Biochemist: What surface does the binder cover? The target is an archaeal polymerase beta nucleotidyltransferase domain-containing protein: MSRSSPIYQKSIQNLKSLIFETLNEENVTVILFGSRARGDFSRVSDIDIGILPGKNFDRKKLIFLKEKTEDLNIPYTVDVVDLSRVSEVFRNKALREGVVWKE

The starting design is a 70-residue minibinder: MTEDEFAAAVRRAVQDPSTTDDPGLRAAHRWIYDGEPDVSAISAFMGSPSRSQRRAARRAFRELREEAEQ

The two are predicted to dock like this:
């Protein structure tokens, strides 16, 4: 019998709240990507967050987000990736597999 | 205590929960080894260490799970 992960569900709730608060009113797309999006994760897999900045995005908020995720009371590492500054191959894979959290 | 010493202590306690009275480390044992974790206990533990210690603890959890899956 498969068990949901209550600690993951709580962690995601906290992370989403932080993202929405920190990036409030920003022109930005946020996706969950990587193993959590593909479904091939372990209990302890990182939470990979992709950021696609839009026009006039305030990049200080990206720095704040990265710092604030490290302060969450969650047992997972959160990896925040600026998808505008990675290779095209990496970005296209992340976008293809990703789940949109904010746009 | 250094980050490496903290990570080693977390690792030992999670591998053998009889060595700790910390409810969060006992809950981490259950989480890592396919039990039902006490979410509040893990969250409380993650809230008490410094930022660098939290990073070290997360690394220890990942390493332990990867070992268990081998």
């Amino acid at each position: 019998m498969s068990r949901s992960s209550p600690i993951y569900q709580k962690s995601i709730q906290n992370l989403k709240s932080l993202i929405f608060e920190t990036l409030n009113e920003e022109n930005v797309t946020v996706i969950l990507f990587g193993s959590r999006a593909r479904g091939d994760f372990s209990r302890v897999s990182d939470i990979d967050i992709g950021i696609l900045p839009g026009k006039n995005f305030d990049r200080k908020k990206l720095i704040f987000l990265k710092e604030k995720t490290e302060d969450l009371n969650i047992p997972y590492t959160v990896d925040v990736v600026d998808l505008s500054r990675v290779s095209e191959v990496f970005r296209n894979k992340a976008l293809r597999e990703g789940v949109v959290w904010k746009e | 205590m250094t980050e490496d010493e903290f990570a080693a202590a977390v690792r030992r306690a999670v591998q053998d929960p009889s060595t700790t009275d910390d409810p969060g480390l006992r809950a981490a044992h259950r989480w890592i080894y396919d039990g039902e974790p006490d979410v509040s206990a893990i969250s409380a533990f993650m809230g008490s260490p410094s930022r660098s210690q939290r990073r070290a603890a997360r690394r220890a959890f990942r390493e332990l799970r990867e070992e268990a899956e081998q």

Structural biologist: It covers the target's exposed loop from Leu72 to Thr77, with acidic Glu70 and Asp71 beside it, plus the helix bearing Pro6, Ile7 and Lys10 and the loop from Arg43 to Asp46. Every structure and outcome here is a computed estimate, not a measurement.

Biochemist: Take R54K. In the binder's fourth helix, Arg54 forms a salt bridge with the target's Asp71 and hydrogen-bonds to Glu70's backbone. Does the binder become less sticky?

Structural biologist: No, it is predicted to become stickier, so this mutant becomes the working design. Lys54 simply rests against Asp71. The charge is unchanged and polar bonds are lost, so the contacts don't explain the gain.

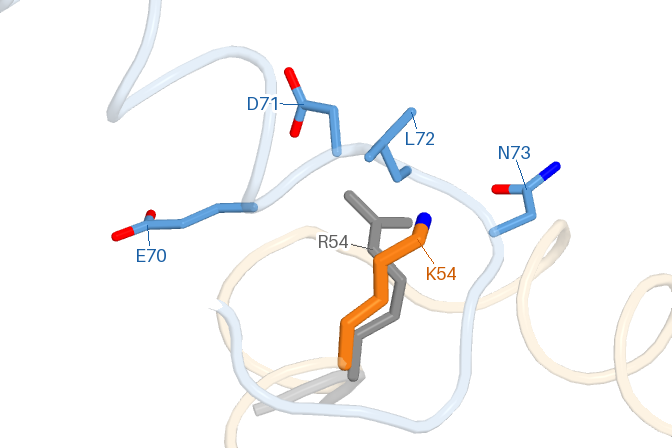
R54K near the target's Glu70 and Asp71, with the old side chain gray, the new one orange and target residues blue. These views use one predicted model apiece and draw its polar contacts as dashes; the text follows the consensus of the predictions, so the two can differ.

Biochemist: In the same helix, Arg58 hydrogen-bonds to the target's backbone at Glu70, Leu72, Ile74 and Tyr76, and lies against Pro75 and Tyr76. Where does R58L stand?

Structural biologist: Behind the working design in predicted binding. Leucine still meets Pro75 and Tyr76, and touches Thr77, but its side chain cannot donate hydrogen bonds. Losing that hold on the loop's backbone is the likely cost.

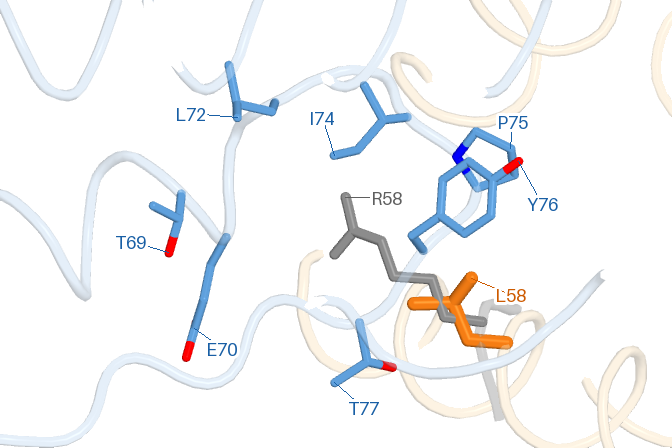
R58L beside the target's Glu70, Leu72 and Ile74 through Thr77.

Biochemist: Glu69, near the binder's C-terminus, only grazes the target's Ser42. Any binding penalty from E69R?

Structural biologist: Yes, a large predicted one, and no reliable bound arrangement emerges. So faint a contact hardly explains that, though a positive charge may be unwelcome near the target's Arg43.

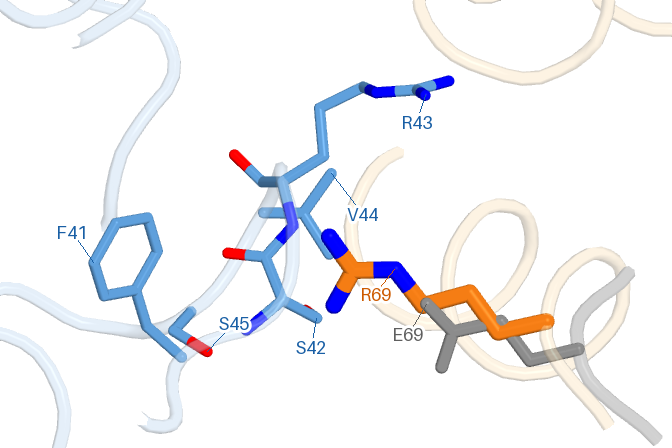
E69R laid onto the earlier design's pose, near the target's Ser42 and Arg43.

Biochemist: R58A replaces the arginine that holds the target's loop backbone and lies against Pro75 and Tyr76. Does that make the binder less sticky?

Structural biologist: Yes, far less by prediction, and its placement becomes uncertain. Alanine presumably gives up both the hydrogen bonds and the nonpolar contact that leucine retains.

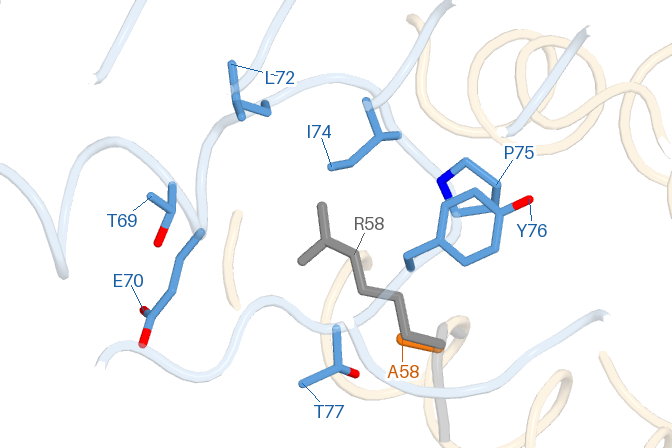
R58A laid onto the earlier design's pose, facing the target's Leu72, Ile74, Pro75 and Tyr76.

Biochemist: Trp31, in the binder's second helix, touches the target's Ile7, Arg43, Val44, Pro75 and Tyr76, and its backbone hydrogen-bonds to Arg43. How does W31M compare?

Structural biologist: Far behind in the prediction, with no dependable complex. A thin, flexible methionine probably cannot span these surfaces as a flat aromatic ring does.

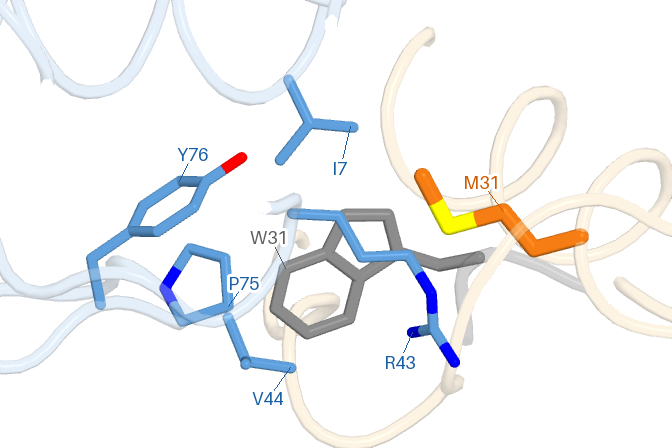
W31M among the target's Ile7, Arg43, Val44, Pro75 and Tyr76.

Biochemist: Gly47, in the binder's third helix, just brushes the target's Asn73. Is there a penalty for G47A?

Structural biologist: None; it's a predicted bonus, and the working design takes it. Ala47 also only brushes Asn73, but the binder's Lys54 now hydrogen-bonds to that residue. Alanine favors helices more than glycine does, so it may steady this segment.

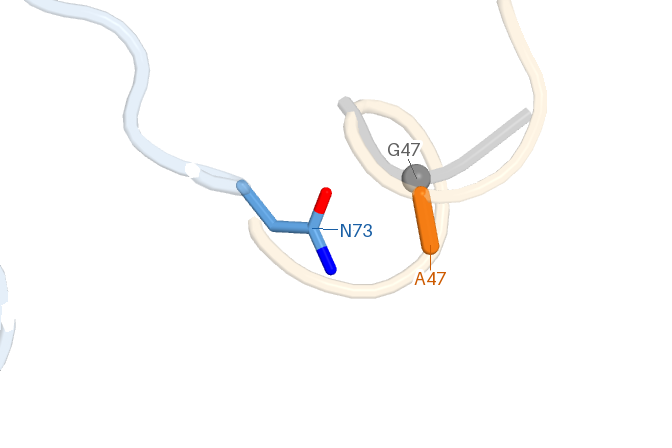
G47A beside the target's Asn73.

Biochemist: Pro37, in a binder loop, sits against the target's Pro6 and Ile7. Does P37S reduce stickiness?

Structural biologist: No, predicted binding strengthens, and we keep the edit. Ser37 retains the Pro6 contact and hydrogen-bonds to Ile7's backbone. A small polar residue plausibly suits the start of a target helix, where backbone groups lack partners.

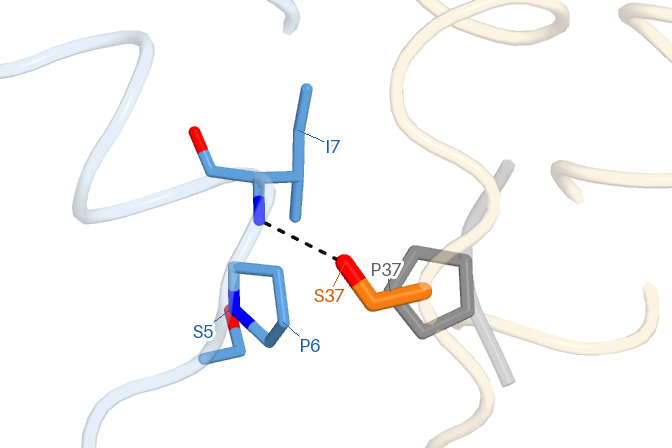
P37S next to the target's Ser5, Pro6 and Ile7.

Biochemist: Asp21, in another binder loop, has no lasting contact with the target. Where does D21T fall?

Structural biologist: Level with the working design in predicted binding, so we leave it out. Threonine finds no partner either, as expected away from the interface.

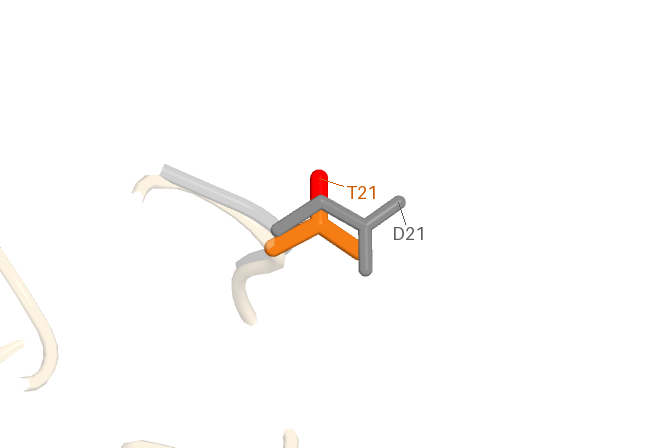
D21T, with no target residue close enough to draw.

Biochemist: The binder's Arg55, in the fourth helix, forms a salt bridge with the target's Glu70. Does R55Y carry a penalty?

Structural biologist: None is predicted, and no bonus either, so Arg55 stays. Tyrosine makes no persistent contact, which suggests the bridge adds little, perhaps because water competes for exposed charges.

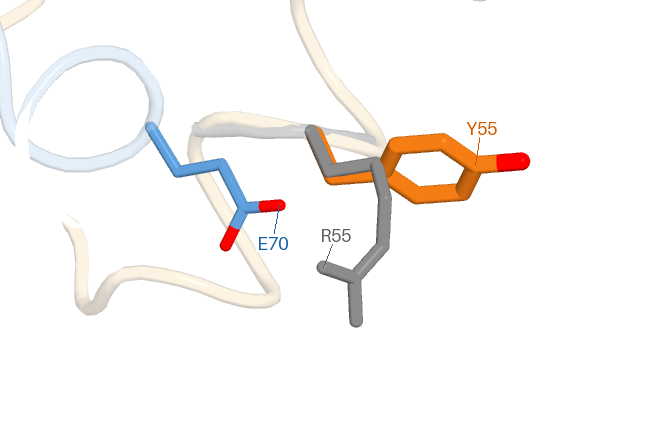
R55Y near the target's Glu70.

Biochemist: Now S37L/A47L/R51Q/R58H. On the target, Ser37 meets Pro6 and Ile7, Ala47 touches Asn73, Arg51 contacts Glu67, Glu70 and Asp71, and Arg58 holds the loop backbone. Is this mutant less sticky?

Structural biologist: Yes, predicted binding is far weaker, and the binder cannot be placed with confidence. Histidine probably lacks arginine's reach, and the leucines may crowd their sites, but no edit can be blamed individually.

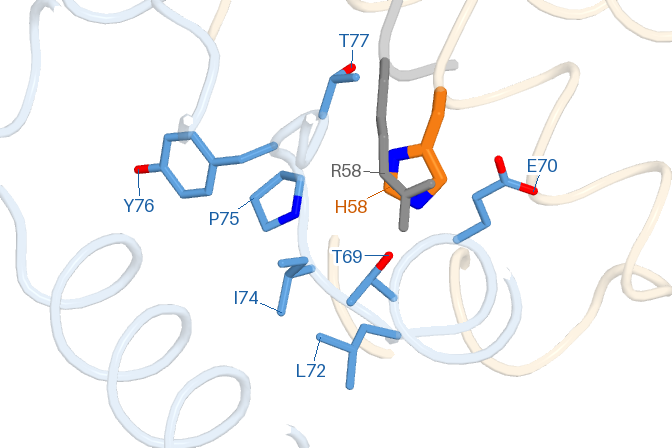
R58H, one of this mutant's edits, facing the target's Glu70, Leu72, Ile74 and Tyr76.

Biochemist: R51I replaces the fourth-helix arginine that lies along the target's Glu67 and Glu70 and pairs with Asp71. Where does it stand?

Structural biologist: About level in the prediction, and it isn't adopted. Isoleucine rests against Glu70 and Asp71 without a salt bridge, so positive charge seems optional here too.

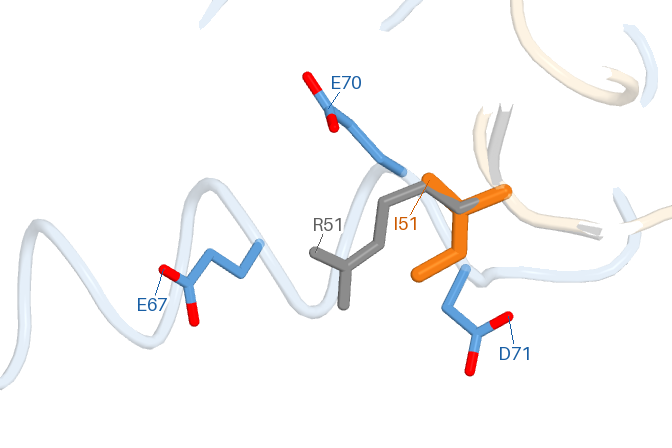
R51I beside the target's Glu67, Glu70 and Asp71.

Biochemist: Consider G35A/S43E/R58L/R65K. The binder's Gly35 skims the target's Arg43, Ser43 skims Ile7 and Asn73, Arg58 holds the loop backbone, and Arg65 touches Arg43 and Val44. Any penalty?

Structural biologist: Yes, a heavy predicted one. Ala35 and Lys65 keep similar contacts, and Glu43 gains a salt bridge to the target's Lys10, but Leu58 again loses the backbone bonds. R58L probably contributes, although alone it costs less, so the other edits may share the blame.

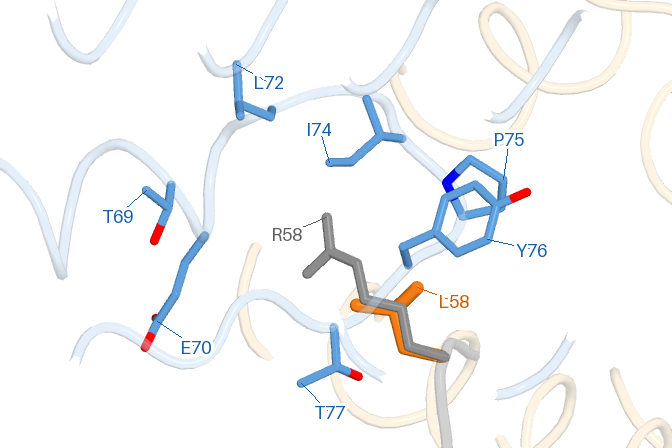
R58L, within this combination, beside the target's Ile74, Pro75 and Tyr76.

Biochemist: In I42V/S43H/K54R/E66R, the binder's Ile42 starts against the target's Ile7 and Pro75, Ser43 near Ile7 and Asn73, and Lys54 against Asp71 and Asn73. Glu66 has no regular partner. Does stickiness drop?

Structural biologist: Yes, sharply, according to the prediction. Val42 keeps the same neighbors, His43 meets the target's Lys10, and Arg66 reaches Val44. Arg54 trades lysine's contacts for a bond to Glu70's backbone. Undoing R54K may matter, but this mutant cannot separate the causes.

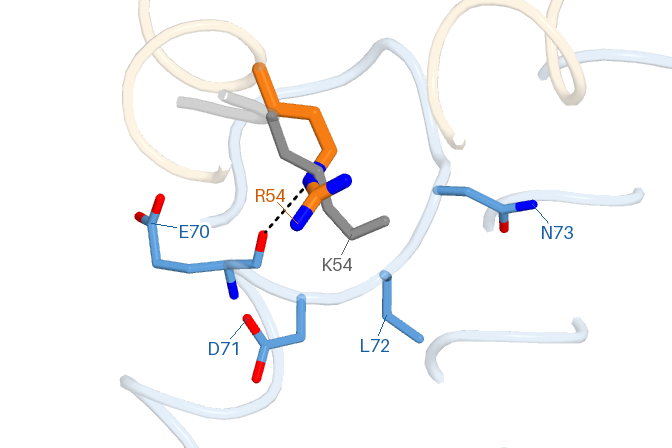
K54R, one edit of this set, near the target's Glu70, Asp71 and Asn73.

Biochemist: The binder's Ile32, in the second helix, hydrogen-bonds through its backbone to the target's Arg43. How does I32K compare?

Structural biologist: Far behind in predicted binding, with no trustworthy placement. Lysine could make the same backbone bond, so that contact isn't the explanation. The new charge might repel Arg43 or disturb the binder's own fold.

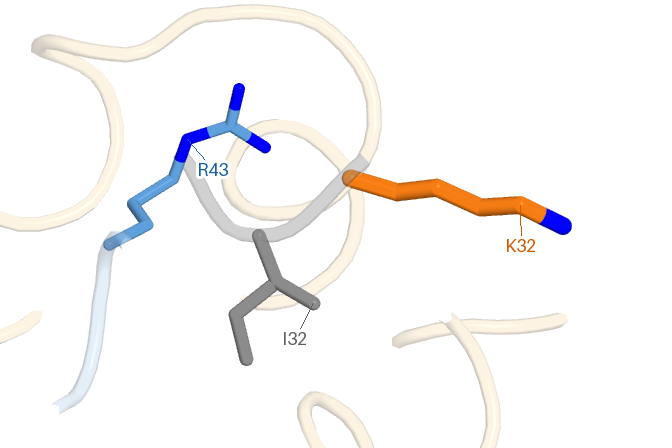
I32K laid onto the earlier design's pose, near the target's Arg43.

Biochemist: What about A7R/S43T/P49L/R62Q? The binder's Ala7, in the first helix, and Pro49, in a loop, make no lasting contact. Ser43 grazes the target's Ile7 and Asn73, and Arg62, in the fourth helix, pairs with Asp46. Is there a penalty?

Structural biologist: None; the prediction improves, and all four edits join the working design. Arg7 and Leu49 stay clear of the target, and Thr43 brushes Asn73. Gln62 hydrogen-bonds to Asp46, Thr77 and Val44's backbone, while the binder's Arg65 takes over the Asp46 salt bridge. That network looks favorable, but no single edit can claim the gain.

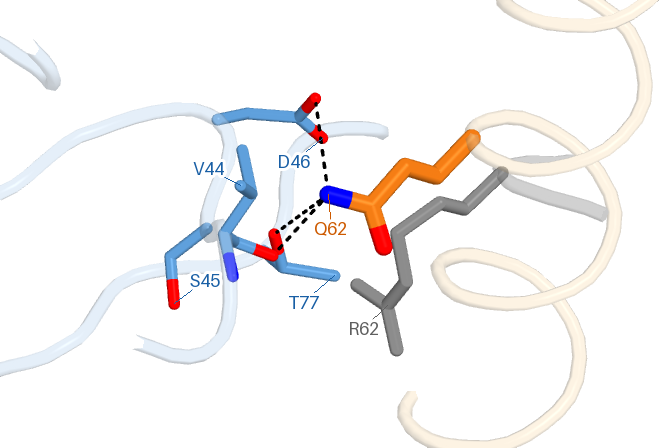
R62Q, one of the combined edits, among the target's Val44, Asp46 and Thr77.

Biochemist: Q62R reverses just the glutamine bonded to the target's Val44, Asp46 and Thr77. Does the binder become less sticky?

Structural biologist: No, it is predicted to be about equally sticky, and Gln62 stays. Arginine pairs with Asp46 and bonds to the backbone of the target's Arg43 and Ser45. Either polar residue seems to serve, so R62Q alone is unlikely to explain the previous gain.

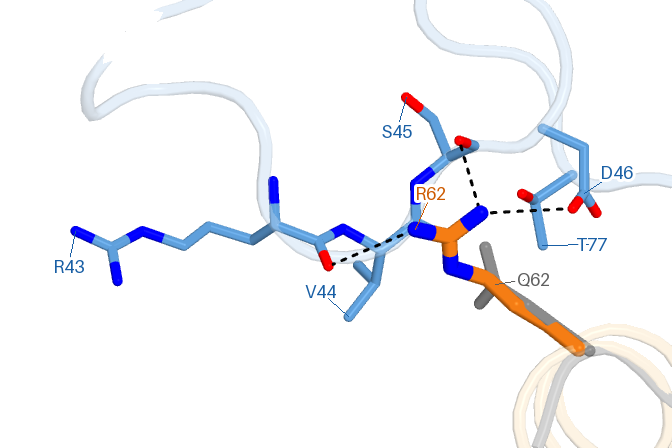
Q62R beside the target's Arg43 through Asp46 and Thr77.

Biochemist: The binder's Lys54 lies against the target's Asp71 and hydrogen-bonds to Asn73. Where does K54Y stand?

Structural biologist: Far behind by prediction, without a convincing complex. Lysine and arginine are both flexible and positive; a rigid, neutral ring probably fits this acidic edge poorly.

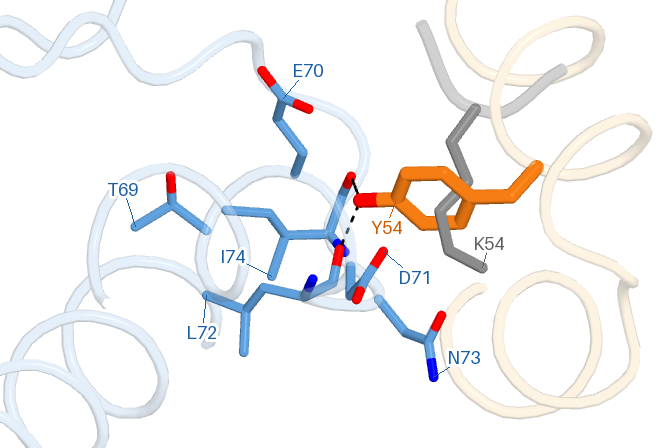
K54Y facing the target's Glu70, Asp71 and Asn73.

Biochemist: Phe61, in the binder's fourth helix, rests on the target's Pro75. Any cost to F61P?

Structural biologist: Yes, a clear predicted penalty. Pro61 touches Val44 instead, while the binder's Gln62 loses its bond to Thr77 and Arg65 its bridge to Asp46. Proline removes the aromatic contact and probably distorts the helix.

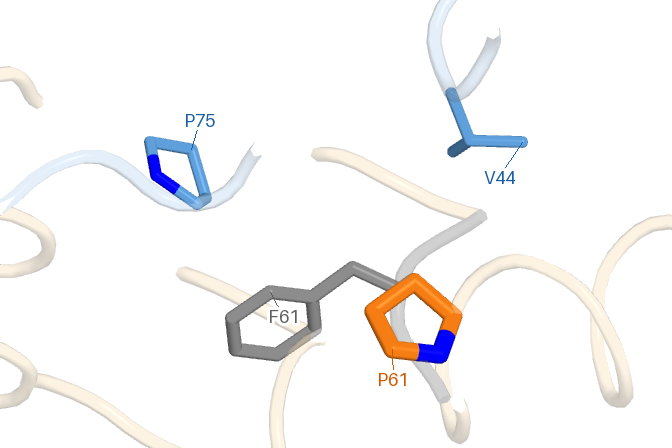
F61P near the target's Val44 and Pro75.

Biochemist: The binder's Trp31 now touches the target's Ile7, Pro75 and Tyr76. Does W31Y make it less sticky?

Structural biologist: No, predicted stickiness is about the same, so tryptophan stays. Tyrosine keeps the Ile7 contact and hydrogen-bonds to Tyr76. Given methionine's result, an aromatic ring seems to be what matters.

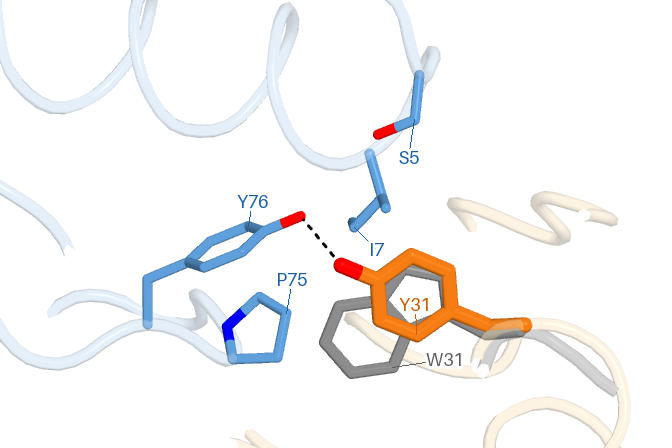
W31Y among the target's Ile7, Pro75 and Tyr76.

Biochemist: Which design is best overall?

Structural biologist: The one carrying A7R/P37S/S43T/G47A/P49L/R54K/R62Q, which has a confidently modelled interface and far better predicted binding than the start: MTEDEFRAAVRRAVQDPSTTDDPGLRAAHRWIYDGESDVSAITAFMASLSRSQKRAARRAFQELREEAEQ

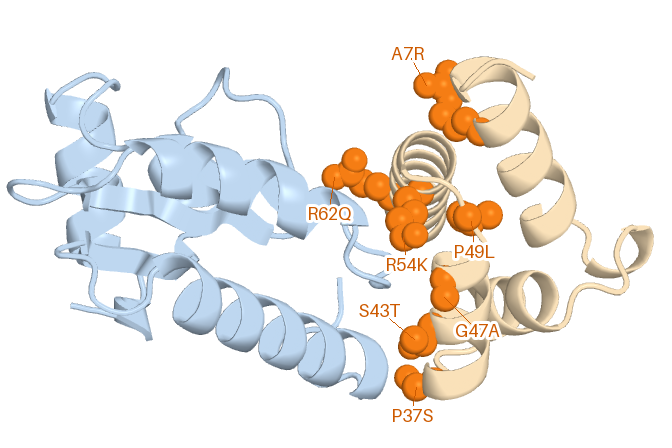
The final complex, with the target pale blue, the binder pale orange and side chains that differ from the start as orange spheres.

Biochemist: So what does this target want from a binder?

Structural biologist: The predictions favor arginine at binder position 58, bonding to the backbone of the target's Glu70 to Tyr76 stretch, and an aromatic ring at 31, beside Ile7 and Tyr76. The binder's Phe61, Ile42 and Met46 give nonpolar cover to the target's Pro75, and Val39 covers Pro6 and Ile7, though of these only Phe61 is tested alone.

Around that core, they favor lysine at binder position 54, serine at 37, alanine at 47, and glutamine or arginine at 62 facing the target's Asp46. The salt bridges from binder positions 51 and 55 each appear dispensable. They argue against replacing Arg58 with a nonpolar residue, and against methionine at 31, tyrosine at 54, proline at 61, lysine at 32 and arginine at 69.